A minibinder against a Streptomycetaceae deaminase-domain protein

The target was a CMP/dCMP-type deaminase domain-containing protein from Streptomycetaceae, possibly one domain of the full protein. The site was a largely nonpolar face of beta strands, with polar and basic side chains along its edges and in the adjoining loops.

Target sequence: MIRIAFKRAIKSRCRYKVGAALVSGNRILAASANLVRNNPTVDFMHATFHAEEAVLRKVSNARGVDIYVARVDGRGRPAMAKPCERCQAALRDAGIRRIYFTVDPVTVGKMLVV

The starting design was an 89-residue minibinder that met this site with helices 1 and 3.

Starting sequence: SVEDSKLLKFFILLIAYVMIRDKLEEGKITPSQAAALRQMVADAKARISAMIEDLEEDETDEKEEAIEKAIFDSYDAIMAKKDEFIAAN

Predicted structure:
Amino acid sequence: MIRIAFKRAIKSRCRYKVGAALVSGNRILAASANLVRNNPTVDFMHATFHAEEAVLRKVSNARGVDIYVARVDGRGRPAMAKPCERCQAALRDAGIRRIYFTVDPVTVGKMLVV
Amino acid sequence: SVEDSKLLKFFILLIAYVMIRDKLEEGKITPSQAAALRQMVADAKARISAMIEDLEEDETDEKEEAIEKAIFDSYDAIMAKKDEFIAAN
Repeated sequence: MIRIAFKRAIKSRCRYKVGAALVSGNRILAASANLVRNNPTVDFMHATFHAEEAVLRKVSNARGVDIYVARVDGRGRPAMAKPCERCQAALRDAGIRRIYFTVDPVTVGKMLVV
Repeated sequence: SVEDSKLLKFFILLIAYVMIRDKLEEGKITPSQAAALRQMVADAKARISAMIEDLEEDETDEKEEAIEKAIFDSYDAIMAKKDEFIAAN
């Protein structure tokens, strides 16, 4: 069930692909994908917000759960996916423990939600 | 589609990679154990990439489902080995 939902969530024909996954321990609880195409900076911030919001709606309780946010650019390379301050506030309100996010092709950032 | 399979491979194996990195940083696994787990990730990536190349030649739902299964089976195997290493330390 969750693997089917994850497959559907990452299906996209847009150039900018953003995905989010809620993870507890080794278990991937839910996933979502969302893509926005207009302005790379605006598209990224907007798409990240929707992917995170969508995955949070898929669980009844996200308290203490980690979230992984990944973005790929039009060439399929990992790109900056750090949530904006508004998104961080929403994740904090949901009880998210840690955010992992792609930074560039070789770097994945980590932050505690405070 | 081929692109969906590539994205799924990337995202799921990225999660595994990050978990290995974090357990190494926390001191829960040794550098040698982390290297072994990273090798499992690399082997899975190579195997799944070959499956995706086959999908590119003749796309079928059966091949796409097999790739999805291979991705998640690889993730589960890597996580199980990670937990085995943590318990042994």

Nothing here was measured; structures and outcomes alike were computed. Each mutant was made from the template, meaning the best design at that point, and compared with it. All mutations were in the binder.

Mutant 1. V to E at position 18 amounted to a large downgrade in predicted binding. The valine, on helix 1, had rested against target Y68, Y100 and V108, whereas the mutant could not be placed reliably on the target. The likely cause was the cost of burying a charge among those side chains. V18 stayed in the template.

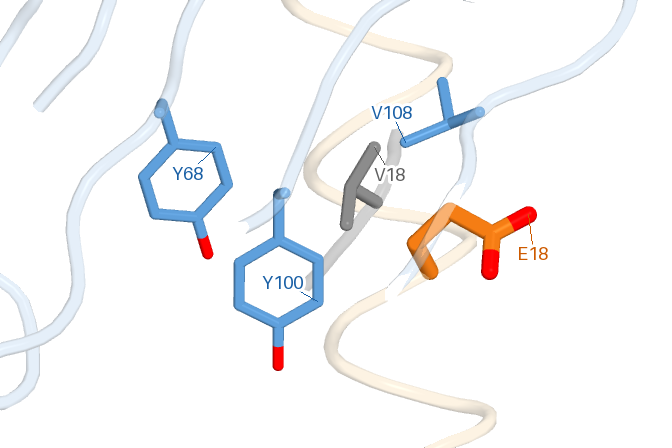
V to E at position 18, with the old side chain in gray, the new one in orange, and target Y68, Y100 and V108 in blue. The close-ups each come from a single predicted structure, whose polar contacts are dashed; only those that persist from model to model count as bonds in the text.

Mutant 2. With the template as the baseline, F to Y at position 11 sharply lowered predicted affinity. The phenylalanine had lain over target G19, A20, A21 and A70, flanked by F6 and Y68. No convincing complex emerged with tyrosine, perhaps because this nonpolar floor offered its hydroxyl neither room nor a partner. The mutation was dropped.

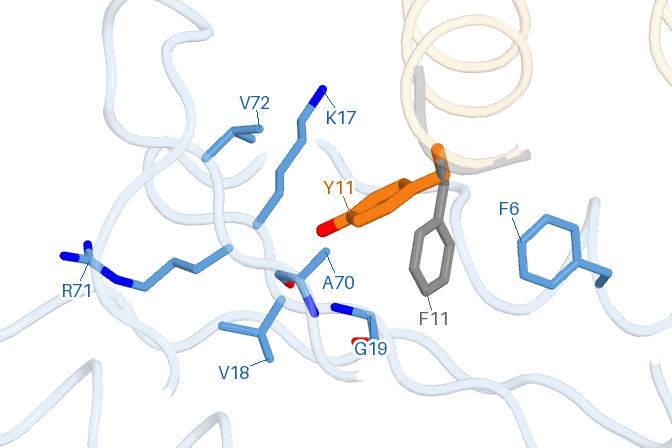
F to Y at position 11, laid onto the earlier design's pose, with target F6, K17, V18, G19, A70, R71 and V72.

Mutant 3. Once L to W at position 14 was in place, the binder was predicted to bind more tightly. Leucine had reached only target V108, while tryptophan also met Y68, V69, A70, F101 and T102, suggesting that the broad indole covered surface left open before. Binder M19 gained contact with target V23, and binder R21 lost its hydrogen bond to the backbone of target V108. This mutant became the template.

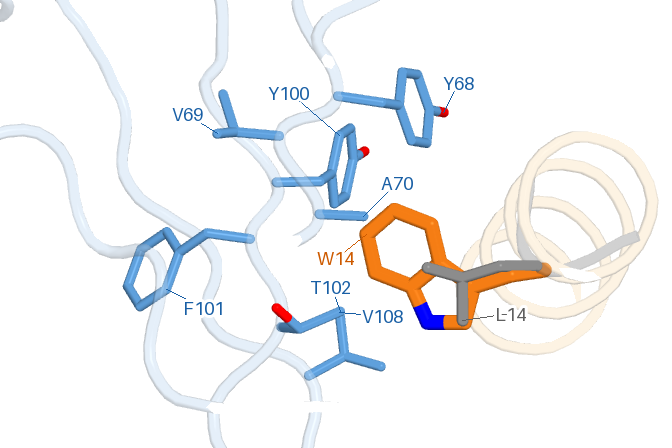
L to W at position 14, with target Y68, V69, A70, Y100, F101, T102 and V108.

Mutant 4. When L to F at position 7 was introduced, the modelled interaction strengthened. Leucine had touched target I10 and V72; phenylalanine kept V72 and exchanged I10 for target K17, V18, G19 and A33. A flat ring probably suited the shallow surface over the glycine and alanine. Among other adjustments, binder D4 formed a salt bridge with target K17, and binder F72 traded target R3 for I28. F7 was carried forward.

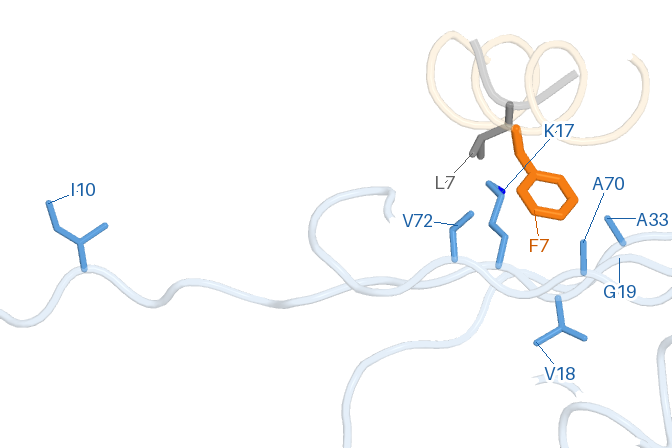
L to F at position 7, with target I10, K17, V18, G19, A33, A70 and V72.

Mutant 5. Judged against the template, the mutant with W to Y at position 14 had a looser predicted hold. Tyrosine kept target T102 and V108 but gave up Y68, V69, A70, Y100 and F101, and binder F72 lost target I28. Taken with the earlier leucine, this implied that the position needed the breadth of tryptophan's fused rings. W14 was retained.

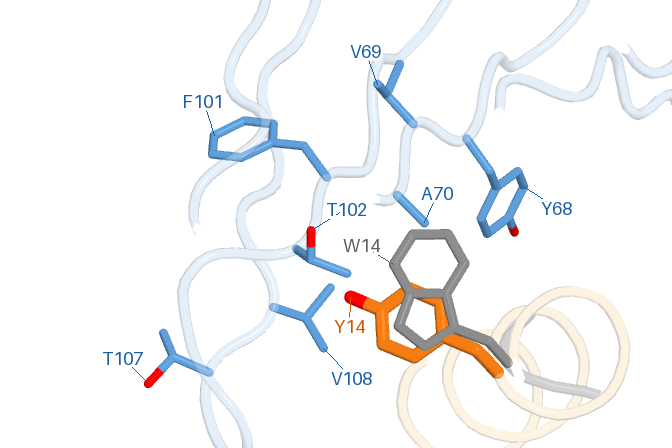
W to Y at position 14, with target Y68, V69, A70, F101, T102, T107 and V108.

Mutant 6. F to L at position 11 was an essentially neutral mutation for predicted binding. Phenylalanine had covered target G19, A20, A21, Y68 and A70, while leucine only grazed A20, A21, A31 and A70. Binder I15 picked up target V23, which may have compensated. A smaller nonpolar side chain seemed acceptable here, but the template kept F11.

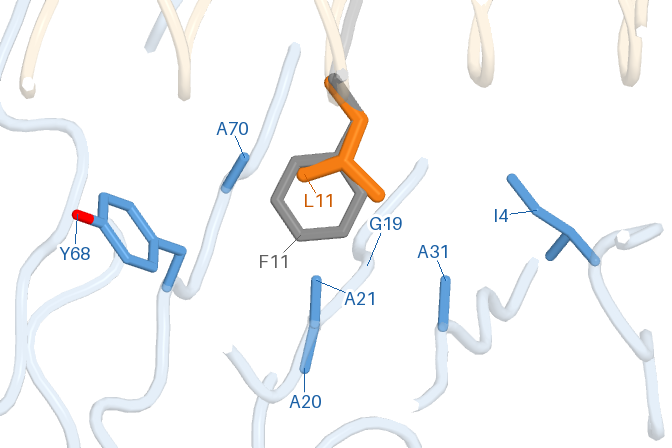
F to L at position 11, with target I4, G19, A20, A21, A31, Y68 and A70.

Mutant 7. Relative to the template, D to E at position 22 with M to H at position 79 greatly reduced predicted affinity. Glutamate kept the aspartate's hydrogen bond to target Y100 and salt bridge to K110, and added a bridge to R98, but no longer lay against Y100. On helix 3, histidine touched target N26 as methionine had. The binder shifted, however, parting its F7 from target A33 and its M19 from target V23. That disturbance may have outweighed the extra salt bridge, though neither mutation could be singled out. Both were discarded.

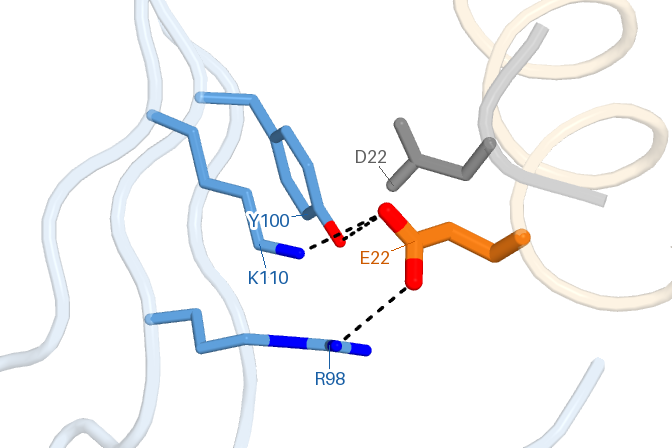
D to E at position 22, with target R98, Y100 and K110.

Mutant 8. With I to F at position 15 in place, the binder was expected to bind far more loosely. Isoleucine had leaned on target Y68, and the mutant had no dependable binding arrangement. The ring was probably too bulky for this part of the interface, so I15 remained.

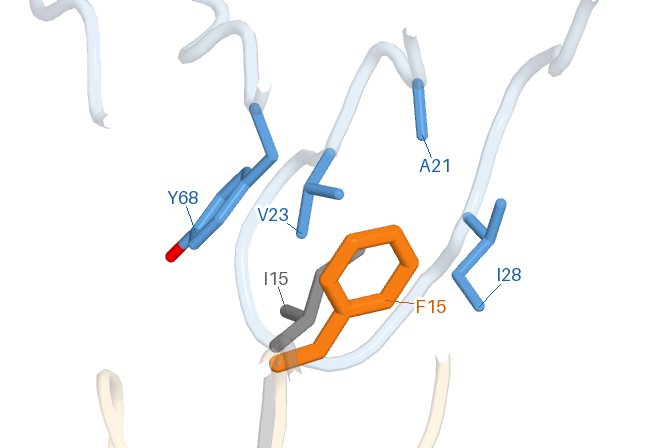
I to F at position 15, with target A21, V23, I28 and Y68.

Mutant 9. After D to T at position 4 was introduced, the computed interaction persisted much as before. A salt bridge with target K17 gave way to contact with target K11. Charge pairs at an interface's rim often contribute little because water competes for them, which may have applied here. The template was unchanged.

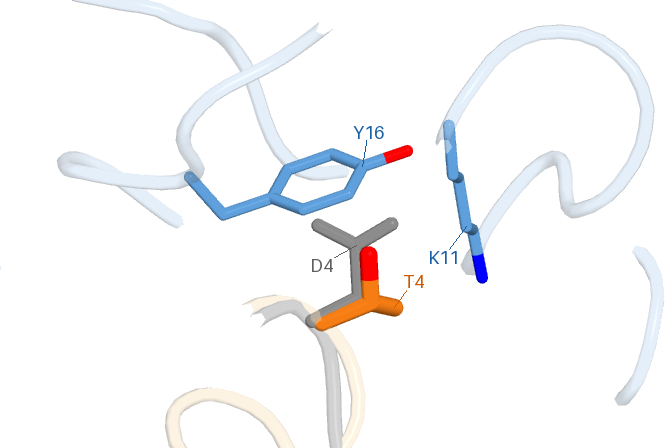
D to T at position 4, with the old binder laid onto the new pose beside target K11 and Y16.

Mutant 10. Compared with the template, F to V at position 72 left a much looser predicted hold. This helix 3 phenylalanine had sat against target I28, and with valine the binder's placement became uncertain. Valine was probably too short to fill the space, and its branched shape may also have unsettled the helix. F72 was kept.

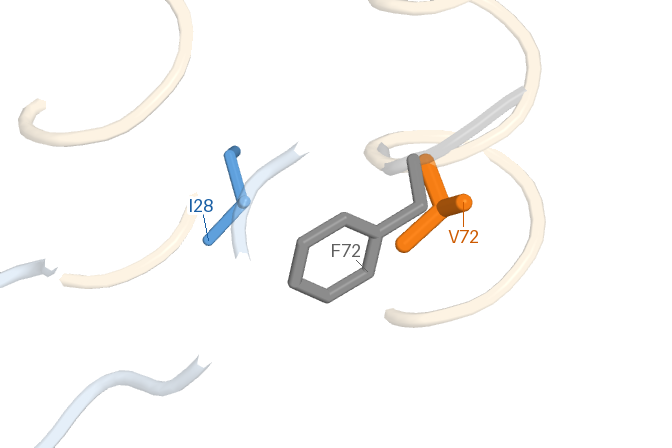
F to V at position 72, laid onto the earlier design's pose, with target I28.

Mutant 11. F to L at position 11 together with V to T at position 18 was a severe downgrade to predicted binding. The binder moved, and neither position kept a stable contact with the strand face around target Y68. Binder M19 and R21 also lost target V23 and V108, respectively. Since the leucine alone had been neutral, suspicion fell on threonine's hydroxyl in a nonpolar spot, or on the combination. Neither was retained.

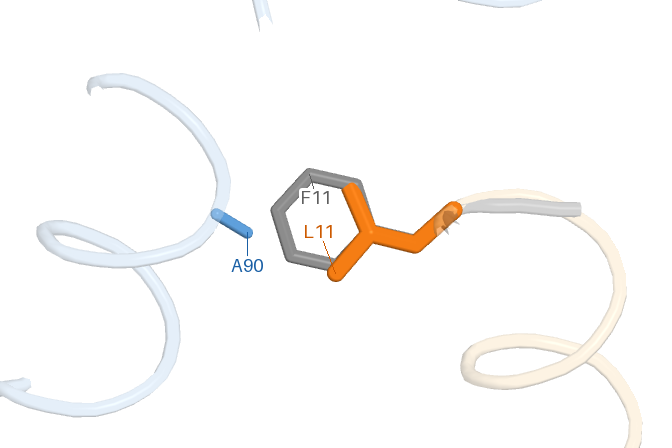
F to L at position 11, with the old binder laid onto the new pose and target A90 shown.

Mutant 12. Taking the template as the baseline, K to D at position 45 with D to Y at position 76 raised predicted affinity. Position 45, on helix 2, had no lasting target contact before or after. Position 76 had none as aspartate, but tyrosine lay against target R27 and hydrogen-bonded to the backbone of target I28. This made it the likelier contributor, although it was never tested alone. Both mutations entered the template.

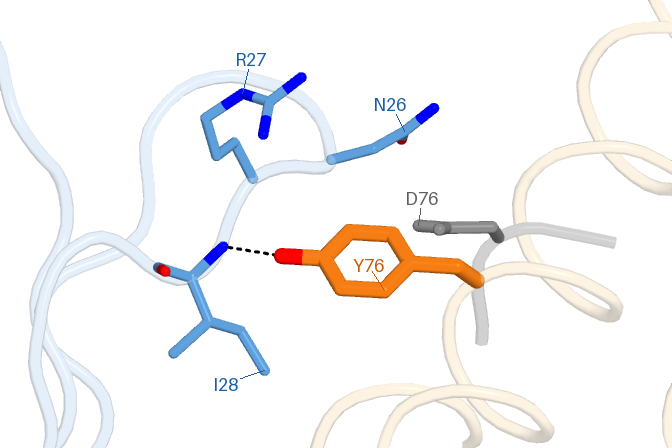
D to Y at position 76, with target N26, R27 and I28.

Mutant 13. Once Y to L at position 75 was made, the binder was predicted to bind more loosely. Tyrosine had touched target N26 and I28 and hydrogen-bonded to the N26 backbone; leucine, shorter and without a hydroxyl, kept only I28. Binder I12 and Y76 also lost contact with target I28 and R27, respectively, suggesting that Y75 helped seat both helices. The tyrosine stayed.

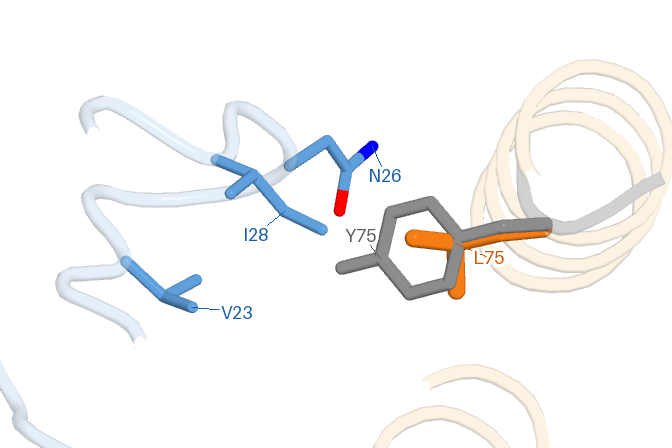
Y to L at position 75, with target V23, N26 and I28.

Mutant 14. When I to Y at position 15 and D to E at position 83 were introduced, the modelled interaction weakened greatly. Isoleucine had contacted target Y68 and aspartate had hydrogen-bonded to target N26, but the mutant gave no trustworthy complex. The resemblance to mutant 8 pointed to crowding by a ring at position 15, without clearing the glutamate. Both were set aside.

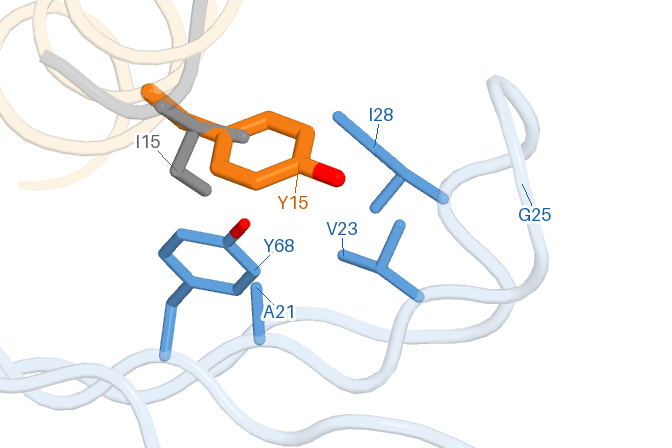
I to Y at position 15, with target A21, V23, G25, I28 and Y68.

Mutant 15. Judged against the template, F to M at position 11 with A to K at position 80 made the predicted hold neither appreciably firmer nor looser. Methionine kept target G19, A20 and A70 but lost A21 and Y68, while position 80 made no consistent contact in either form. Binder F7, W14 and F72 gained target A70, Y100 and I2, respectively, possibly making up the difference. The template stood.

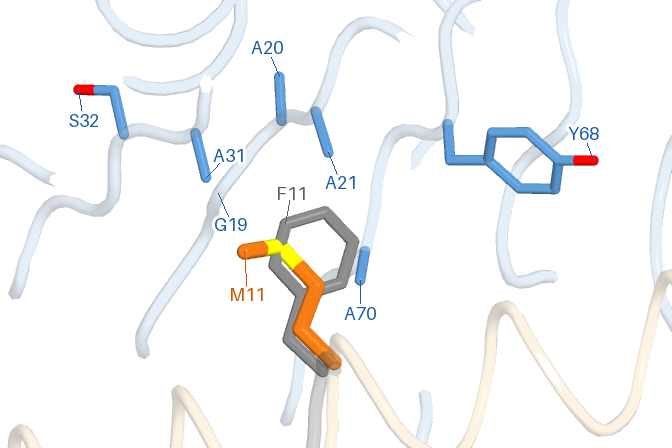
F to M at position 11, with target G19, A20, A21, A31, S32, Y68 and A70.

Mutant 16. F to A at position 7 with I to Q at position 12 amounted to a major downgrade in predicted binding. Alanine touched only target I10, giving up the ring's whole patch around G19, and glutamine merely brushed target I28, where isoleucine had rested. Binder F72 and Y76 also lost their packing against target I28 and R27. Reduced nonpolar contact was a plausible cause, but the two effects could not be separated. Neither mutation was kept.

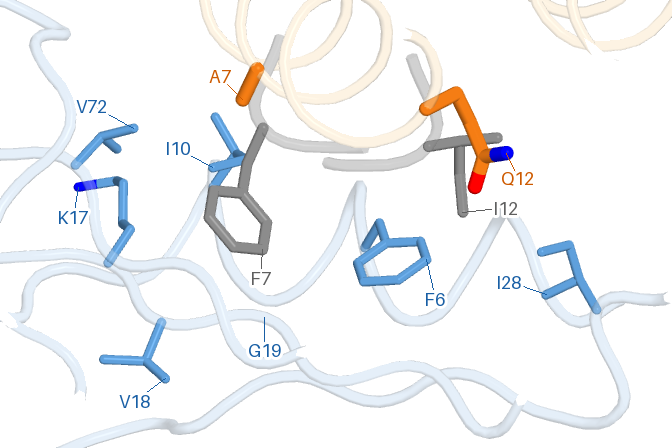
F to A at position 7 and I to Q at position 12, with target F6, I10, K17, V18, G19, I28 and V72.

Mutant 17. Relative to the template, F to Y at position 10 kept predicted affinity near baseline. Either ring lay against target V72 and P78. The hydroxyl could presumably face solvent here, unlike at position 11. F10 remained.

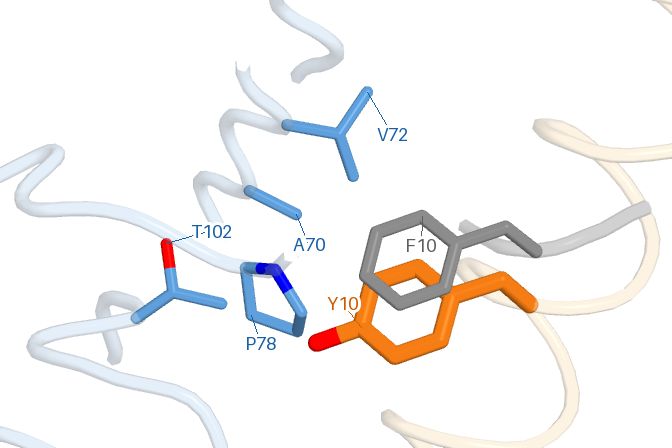
F to Y at position 10, with target A70, V72, P78 and T102.

The best design overall was mutant 12, which differed from the start by L to F at position 7, L to W at position 14, K to D at position 45 and D to Y at position 76. Its interface was modelled with confidence, and its predicted binding was far better than the starting design's.

Final sequence: SVEDSKFLKFFILWIAYVMIRDKLEEGKITPSQAAALRQMVADADARISAMIEDLEEDETDEKEEAIEKAIFDSYYAIMAKKDEFIAAN

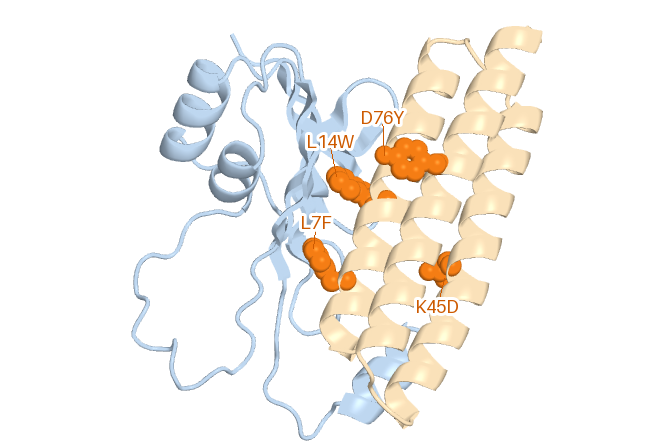
The final complex, with the target in pale blue, the binder in pale orange and the side chains that differ from the start as orange spheres.

The predictions favored a nonpolar face on binder helix 1, sized to match the target's strands. That meant phenylalanine at position 7 over target G19 and A33, and tryptophan at 14 spanning target Y68 to V108. Position 11 accepted phenylalanine, leucine or methionine, and position 10 phenylalanine or tyrosine, while compact isoleucine at 15 and valine at 18 suited the surface around target Y68. On helix 3, they favored phenylalanine at 72 and tyrosine at 75, and probably at 76, covering target N26 to I28, with the tyrosines hydrogen-bonding to its backbone.

The predictions disfavored a hydroxyl at binder position 11, rings at 15, a charge and probably any polar group at 18, and smaller side chains at 7, 14, 72 or 75. They also weighed against pairing glutamate at 22 with histidine at 79, despite the added salt bridge. Overall, they favored close nonpolar fit across the strands, supported by hydrogen bonds at the edge of the site.